# Swaps in a nanobody against ribosomal protein uL18

Target, large ribosomal subunit protein uL18 from Mycoplasmoidaceae: MKRINFSRAKQRALRAKRLHVKIRNLQLAANKPVLVITKTNAHIWAQLICYNKNITLASSSSVQLDLQNGNKDNARLVGVDIAKKALAQGFKQVIFNKNGAKYHGRIKALADAAREAGLEF

Starting nanobody (VHH): QVQLVESGGGLVQAGDSLRLSCAASGRTISDYNMAWFRQAPGKEREFVAAIISIVDKAYYADSVRGRFTISKDNAKNTVNLRMNSLKSEDTAIYYCAAVGRLGFRGLRRPEGYDYWGQGTQVTVSS

Structure prediction before any mutation:
Amino acid sequence: MKRINFSRAKQRALRAKRLHVKIRNLQLAANKPVLVITKTNAHIWAQLICYNKNITLASSSSVQLDLQNGNKDNARLVGVDIAKKALAQGFKQVIFNKNGAKYHGRIKALADAAREAGLEF
Amino acid sequence: QVQLVESGGGLVQAGDSLRLSCAASGRTISDYNMAWFRQAPGKEREFVAAIISIVDKAYYADSVRGRFTISKDNAKNTVNLRMNSLKSEDTAIYYCAAVGRLGFRGLRRPEGYDYWGQGTQVTVSS
Repeated sequence: MKRINFSRAKQRALRAKRLHVKIRNLQLAANKPVLVITKTNAHIWAQLICYNKNITLASSSSVQLDLQNGNKDNARLVGVDIAKKALAQGFKQVIFNKNGAKYHGRIKALADAAREAGLEF
Repeated sequence: QVQLVESGGGLVQAGDSLRLSCAASGRTISDYNMAWFRQAPGKEREFVAAIISIVDKAYYADSVRGRFTISKDNAKNTVNLRMNSLKSEDTAIYYCAAVGRLGFRGLRRPEGYDYWGQGTQVTVSS
């Protein structure tokens, strides 16, 4: 029997795309920016996006912070940085989008640090 | 709010060890991310080492990894840099720097830090 399968990465990308559309629609109704998290084996990125105006309000990453990788410790540092950038622009309440990834490990570390720094989601 | 004063610099020979100390006053160092930078003549201020409080972890520039050790002494409210196997390339003014624990915005760039000491000279003769 021939199997019609996507790779794990492709399946994650499809879930992330569908979730992205749903969250964008909710953000338009709630008028809140979306904190989007993307990760690879090597690094982690966070973007604060306003879909109403189609702009990125703030960004941070283990690359931008000159960190050697995106492990849990460094993900916490990204979380602090993006939260401070968001708060400096007056955005305290955001919608969290983990881009299809599971809420644990590096994603959880980033989110916990962002909340500790004052971001709400 | 925090004031930083470096000490322990001096003239040493290549291969020697030296210990720098950064005394903090006004605030406890537990509330801060602490770093050492250095500036050689004619060069930009460059990152040496940091302790980042929110993760309780030390970070090092590649050029000093394995030779230098950064540590905190909470009882004395100091941050120390033990420098082993010194080279002539380590000759520089060494600066202590700080930024609030939750103010982290970059590890290796001087712009990531709000408070600076006046520096202490380290000279390594060959």

The site comprises the target's loop L65 to Q68 and its helical residues D73, N74, R76, L77, V80, D81, K84, E116 and A117. The binder meets it with CDR2 and CDR3. Numbering runs sequentially along each chain, rather than by an antibody scheme.

All structures and changes in binding described here come from computation, not experiment. Each mutant is made from and compared with the template, the best design up to that point.

## R108->K

R108->K, in CDR3, is predicted to improve binding and becomes the template. Arginine lies against target D66 and hydrogen-bonds to its backbone, whereas lysine keeps only the packing. The charge stays positive, and the contacts do not explain the gain.

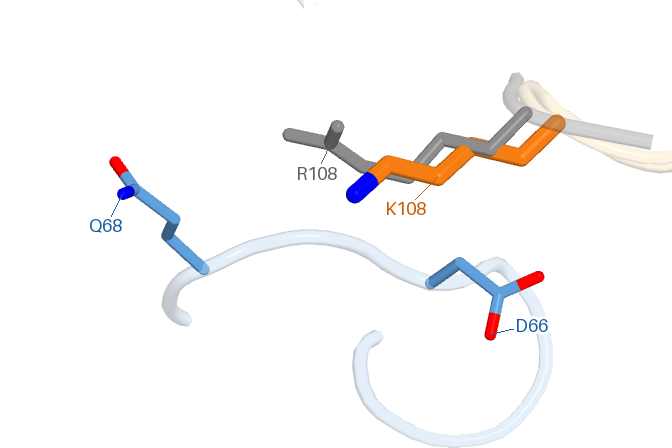
R108->K beside target D66 and Q68, with the old side chain in gray, the new one in orange and target residues in blue. Only one of the repeated predictions is pictured each time, with dashes for its possible hydrogen bonds; the discussion ignores those that don't recur across predictions.

## G103->R

G103->R is predicted to be very damaging and is dropped. This CDR3 glycine only grazes target V80 and K84, and the mutant has no reliable modelled placement. Repulsion between arginine and K84 is a plausible cause.

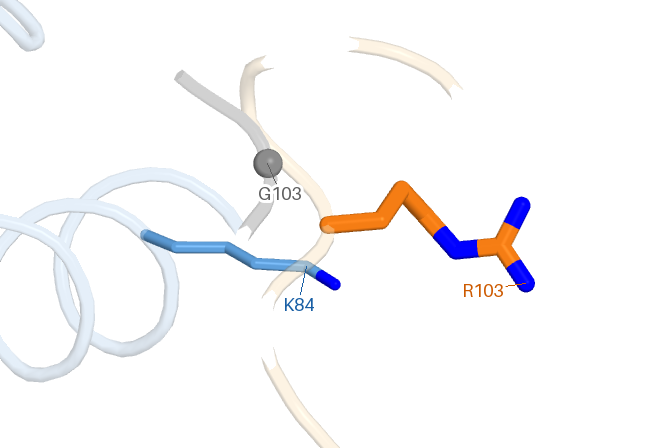
G103->R and target K84.

## I52->L/G103->E

I52->L/G103->E comes out ahead in the prediction, and both swaps enter the template. In CDR2, L52 sits more fully against target L77 than isoleucine does, while E103 forms a salt bridge with target K84. Binder I54 also settles onto target V80, although binder R101 now lies near the like-charged target R76. Closer hydrophobic packing and charge pairing could both help, so neither swap can take sole credit.

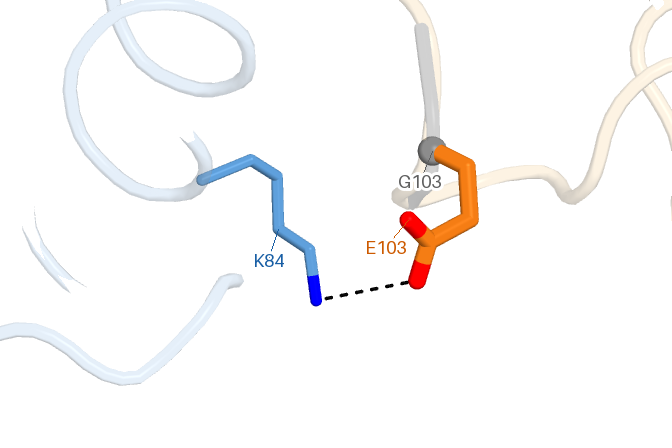
G103->E and target K84.

## F104->P

F104->P is expected to be a much weaker binder and is discarded. The CDR3 phenylalanine rests on target L65 and L77, and with proline the binder's position becomes uncertain. Proline probably cannot cover both leucines, and it also constrains the loop backbone.

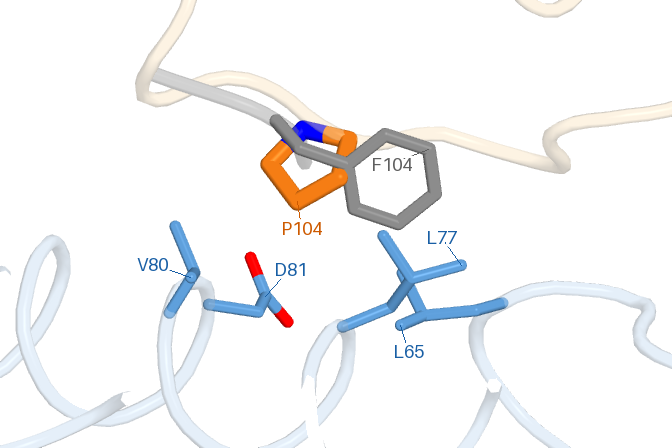
F104->P with target L65, L77, V80 and D81.

## L102->G/K108->R

L102->G/K108->R falls far behind in the prediction, leaving the template unchanged. In CDR3, L102 packs against target E116, but glycine merely brushes target V80 and K84. Either residue at 108 contacts target D66. Binder R101 loses its salt bridge to E116 and moves away from target R76.

New contacts do not compensate: binder I54 reaches target L77, binder D62 hydrogen-bonds to target Q68, and the backbone of binder E103 hydrogen-bonds to K84. Removing leucine may loosen the loop near E116, though the two swaps are not separated.

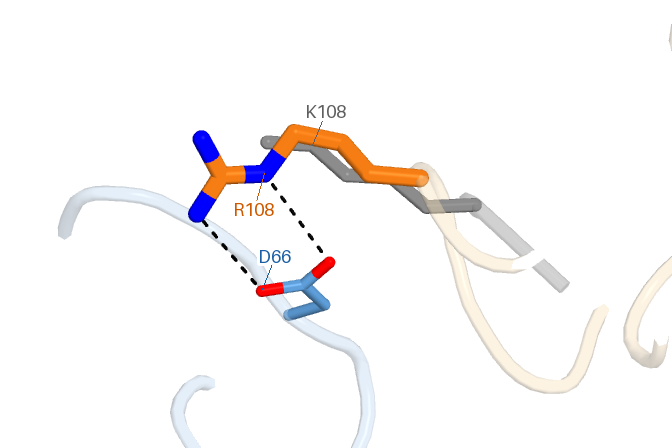
K108->R and target D66.

## E103->W/R105->N

E103->W/R105->N is predicted to destabilize the complex severely and is not kept. In the template, E103 pairs with target K84, and its CDR3 neighbor R105 lightly touches target L65 and D81. Both charges disappear in the mutant, which cannot be placed with confidence. This result alone does not show which swap is responsible.

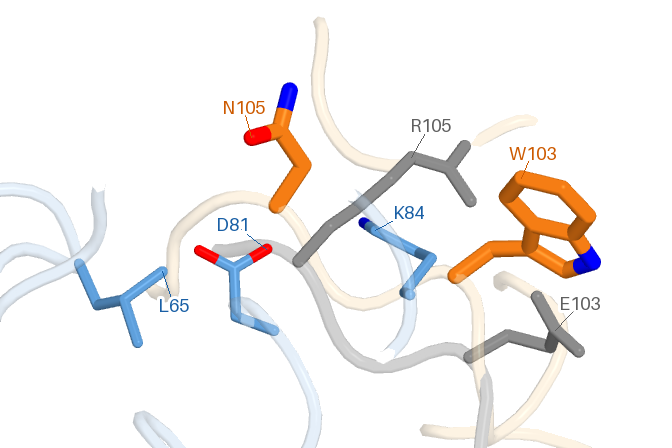
E103->W/R105->N with target L65, D81 and K84.

## V55->M

V55->M is predicted to impair binding greatly, so valine stays. This CDR2 residue nestles against target D73, R76 and L77, and methionine retains only D73 and L77. Binder I54 also leaves target V80, while binder R101 moves away from R76. A short, branched side chain appears to seat CDR2 on the helix better than a long, flexible one.

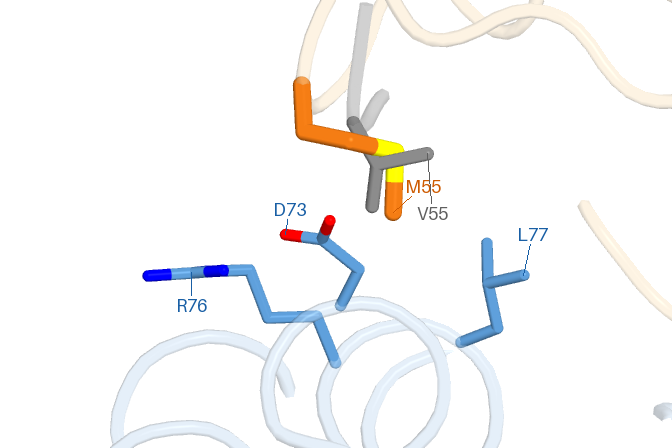
V55->M with target D73, R76 and L77.

## G106->M

G106->M comes out far behind in the prediction and is set aside. The CDR3 glycine makes only glancing contact with target L65, and the mutant yields no dependable arrangement of the complex. There may be no room for a large side chain, or the loop may need glycine's backbone freedom.

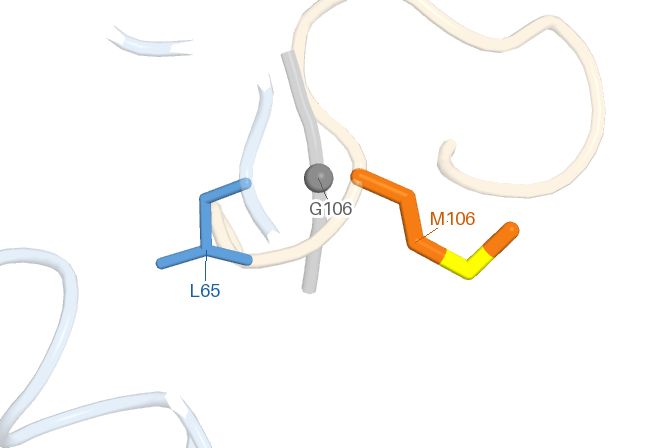
G106->M laid onto the template's pose, beside target L65.

## E103->W

E103->W is expected to be a stronger binder and becomes the template. The salt bridge to target K84 gives way to packing against the same residue. Tryptophan's broad ring can cover the hydrocarbon part of a lysine, which may be worth more than an exposed charge pair. The result also points to R105->N as the likely liability in E103->W/R105->N.

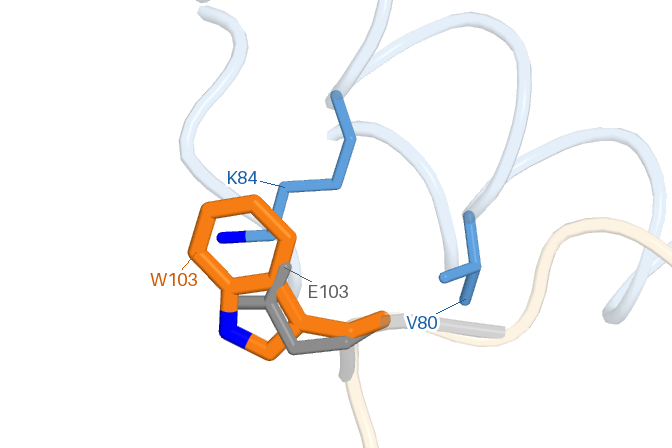
E103->W with target V80 and K84.

## R101->Y/L102->H

R101->Y/L102->H is predicted to be highly damaging and is rejected. Both template residues engage target E116, R101 through a salt bridge and L102 through packing. The mutant has no trustworthy binding geometry. Tyrosine removes the positive charge near target R76, but losing the pairing with E116, the leucine or both probably costs more.

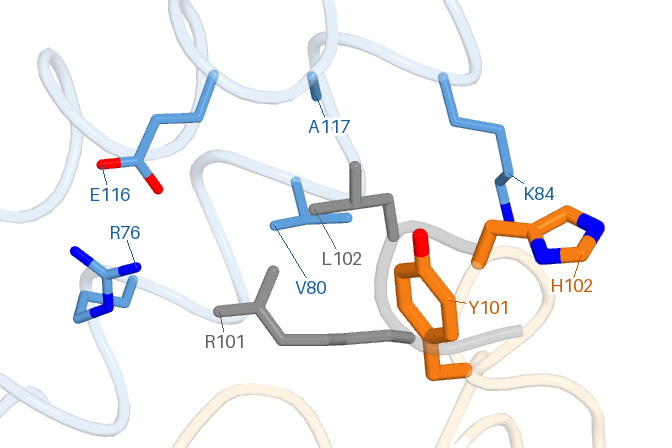
R101->Y/L102->H with target R76, V80, K84, E116 and A117.

## G106->K

G106->K is predicted to impair binding severely, and glycine remains. In place of glycine's faint contact with target L65, there is no well-defined interface, despite the acidic target D66 nearby. Since methionine fares similarly, bulk or backbone shape is a likelier cause than charge.

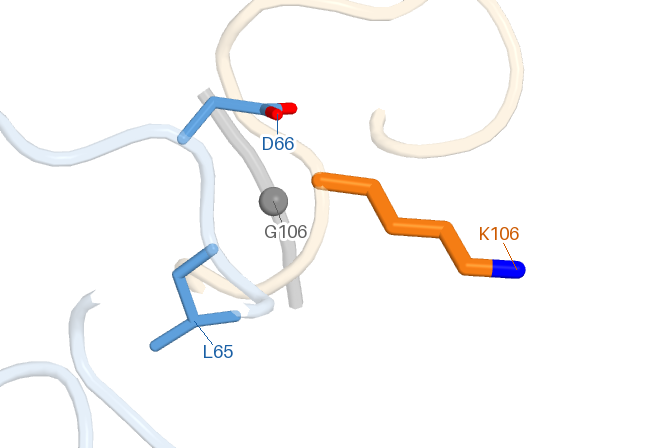
G106->K laid onto the template's pose, with target L65 and D66.

## R105->L

R105->L is expected to be a far weaker binder and is not carried forward. Arginine only skims target L65 and D81, yet with leucine the model cannot settle on a placement. Such light contacts do not explain so large a loss. Both neutral replacements tried here accompany a steep decline, so the positive charge near D81 may matter, or arginine may support the loop's shape.

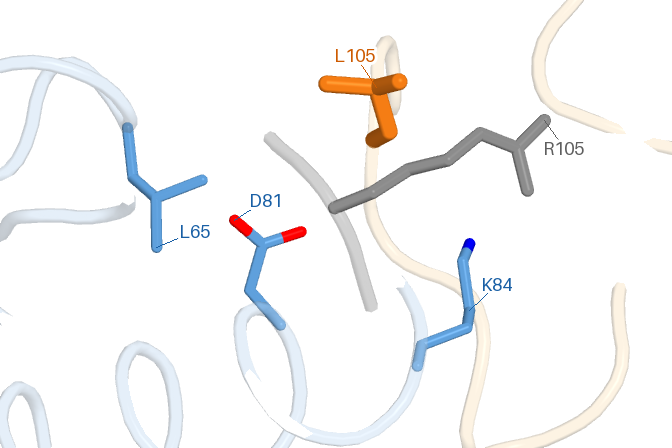
R105->L with target L65, D81 and K84.

## L107->H

L107->H comes out behind in the prediction, so leucine stays. This CDR3 residue packs against target L67 and makes a backbone-to-backbone hydrogen bond with target L65. Histidine loses both and only grazes target L65, D66 and L67. The salt bridge to D66 passes from binder R109 to K108. A polar ring seems less able than leucine to hold the two loops together.

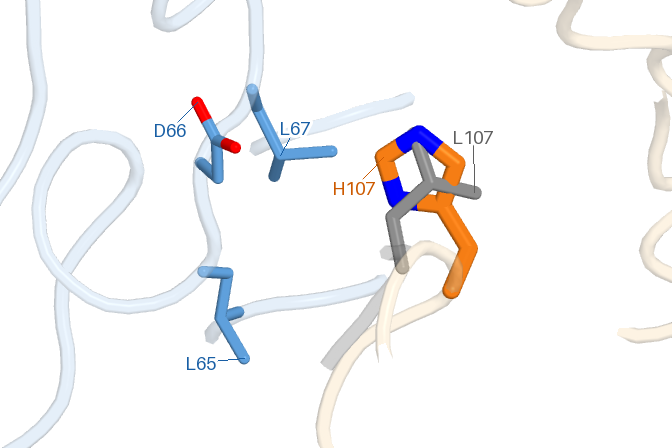
L107->H with target L65, D66 and L67.

## K108->R

K108->R is predicted to destabilize the complex, and the template keeps lysine. Arginine maintains the packing on target D66 and regains the hydrogen bond to its backbone. This agrees with the earlier swap in the opposite direction: an extra hydrogen bond need not improve predicted binding, although the reason remains unclear.

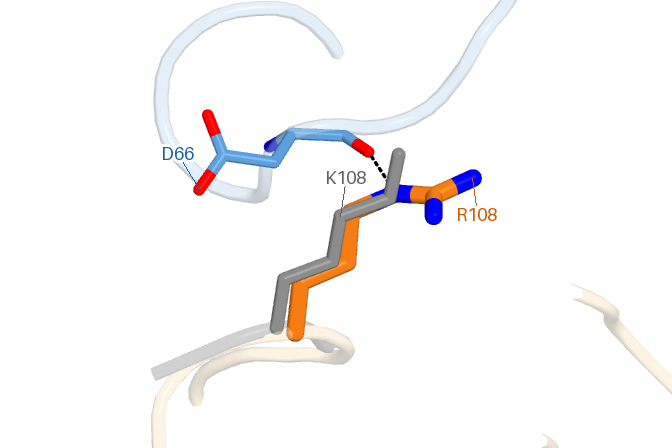
K108->R and target D66.

## L102->R/K108->Q

L102->R/K108->Q trails by a wide margin in the prediction and is dropped. In the template, L102 lies against target E116 and K108 against target D66, but the mutant's contacts cannot be assigned reliably. Arginine could pair with E116, yet it also brings a positive charge near target K84, while glutamine removes one beside D66. Either swap could be responsible.

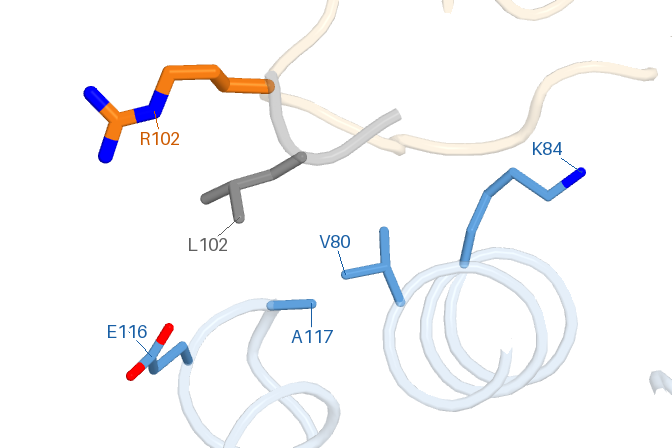
L102->R with target V80, K84, E116 and A117.

## L52->K/L107->R

L52->K/L107->R is predicted to be severely damaging, so both leucines remain. L52 packs on target L77, while L107 packs on target L67 and hydrogen-bonds to the backbone of target L65. No credible complex emerges for the mutant. Charged groups probably suit these hydrophobic contacts poorly, though each swap's share is unknown.

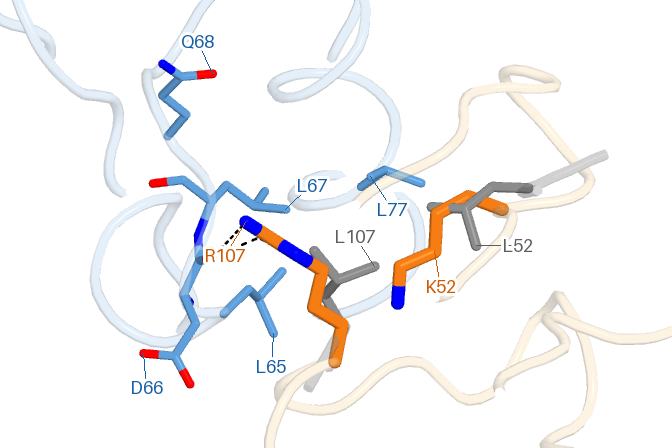
L52->K/L107->R with target L65, D66, L67, Q68 and L77.

## I54->L/L102->F

I54->L/L102->F is expected to be a weaker binder and is not adopted. In CDR2, L54 keeps isoleucine's contact with target V80 and adds target L77. F102 keeps target E116 and adds V80. However, binder R101 moves away from target R76 and loses its salt bridge to E116. That lost pairing may outweigh the added packing, but it cannot be traced to one swap.

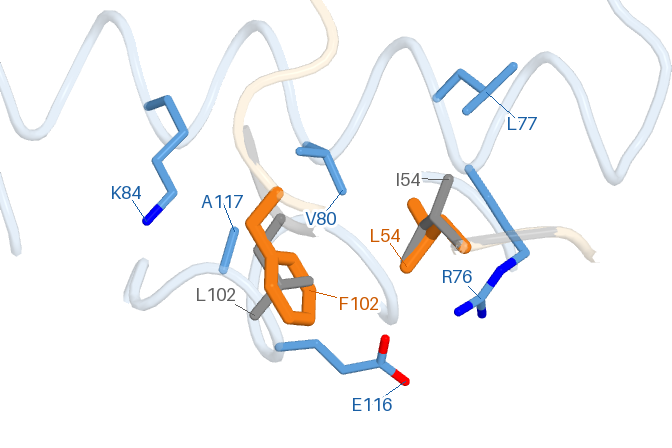
I54->L/L102->F with target R76, L77, V80, K84, E116 and A117.

## The final design

The best design overall carries I52->L/G103->W/R108->K. It is expected to be a much stronger binder than the starting nanobody, and its interface is modelled with confidence.

Final sequence: QVQLVESGGGLVQAGDSLRLSCAASGRTISDYNMAWFRQAPGKEREFVAAILSIVDKAYYADSVRGRFTISKDNAKNTVNLRMNSLKSEDTAIYYCAAVGRLWFRGLKRPEGYDYWGQGTQVTVSS

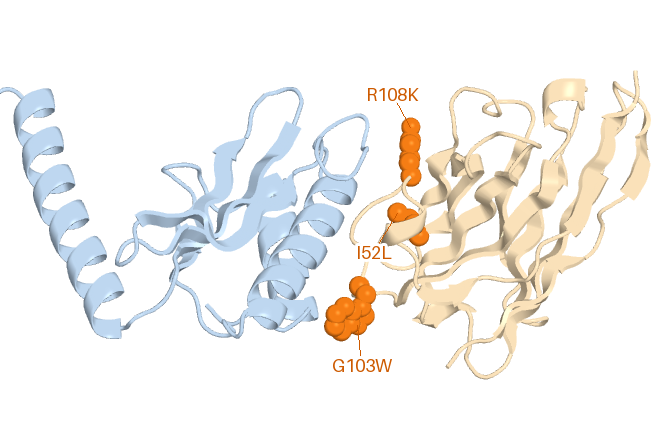
The final complex, with the target in pale blue, the binder in pale orange and side chains that differ from the start as orange spheres.

## What the predictions favor against uL18

The predictions favor hydrophobic cover for target L65, L67, L77 and V80. Binder L52, I54 and the compact V55 supply it from CDR2, and F104 and L107 from CDR3, with L107 also bonding to the target loop's backbone. Beside these, binder K57 lies against target D73 and binder Y59 hydrogen-bonds to target N74, though neither is varied.

Opposite target K84, binder position 103 does best with tryptophan, ahead of glutamate, while arginine is strongly disfavored. The target's acidic residues are met by positive side chains: binder R101 pairs with E116, supported by L102, and binder R109 pairs with D66, where lysine is preferred to arginine at 108. Binder R105 and G106 are worth keeping despite their sparse contacts.

The predictions argue against methionine at binder position 55, proline at 104, long side chains at 106, and polar or charged replacements for the interface leucines. They also caution against gaining contacts at the expense of the salt bridge to target E116.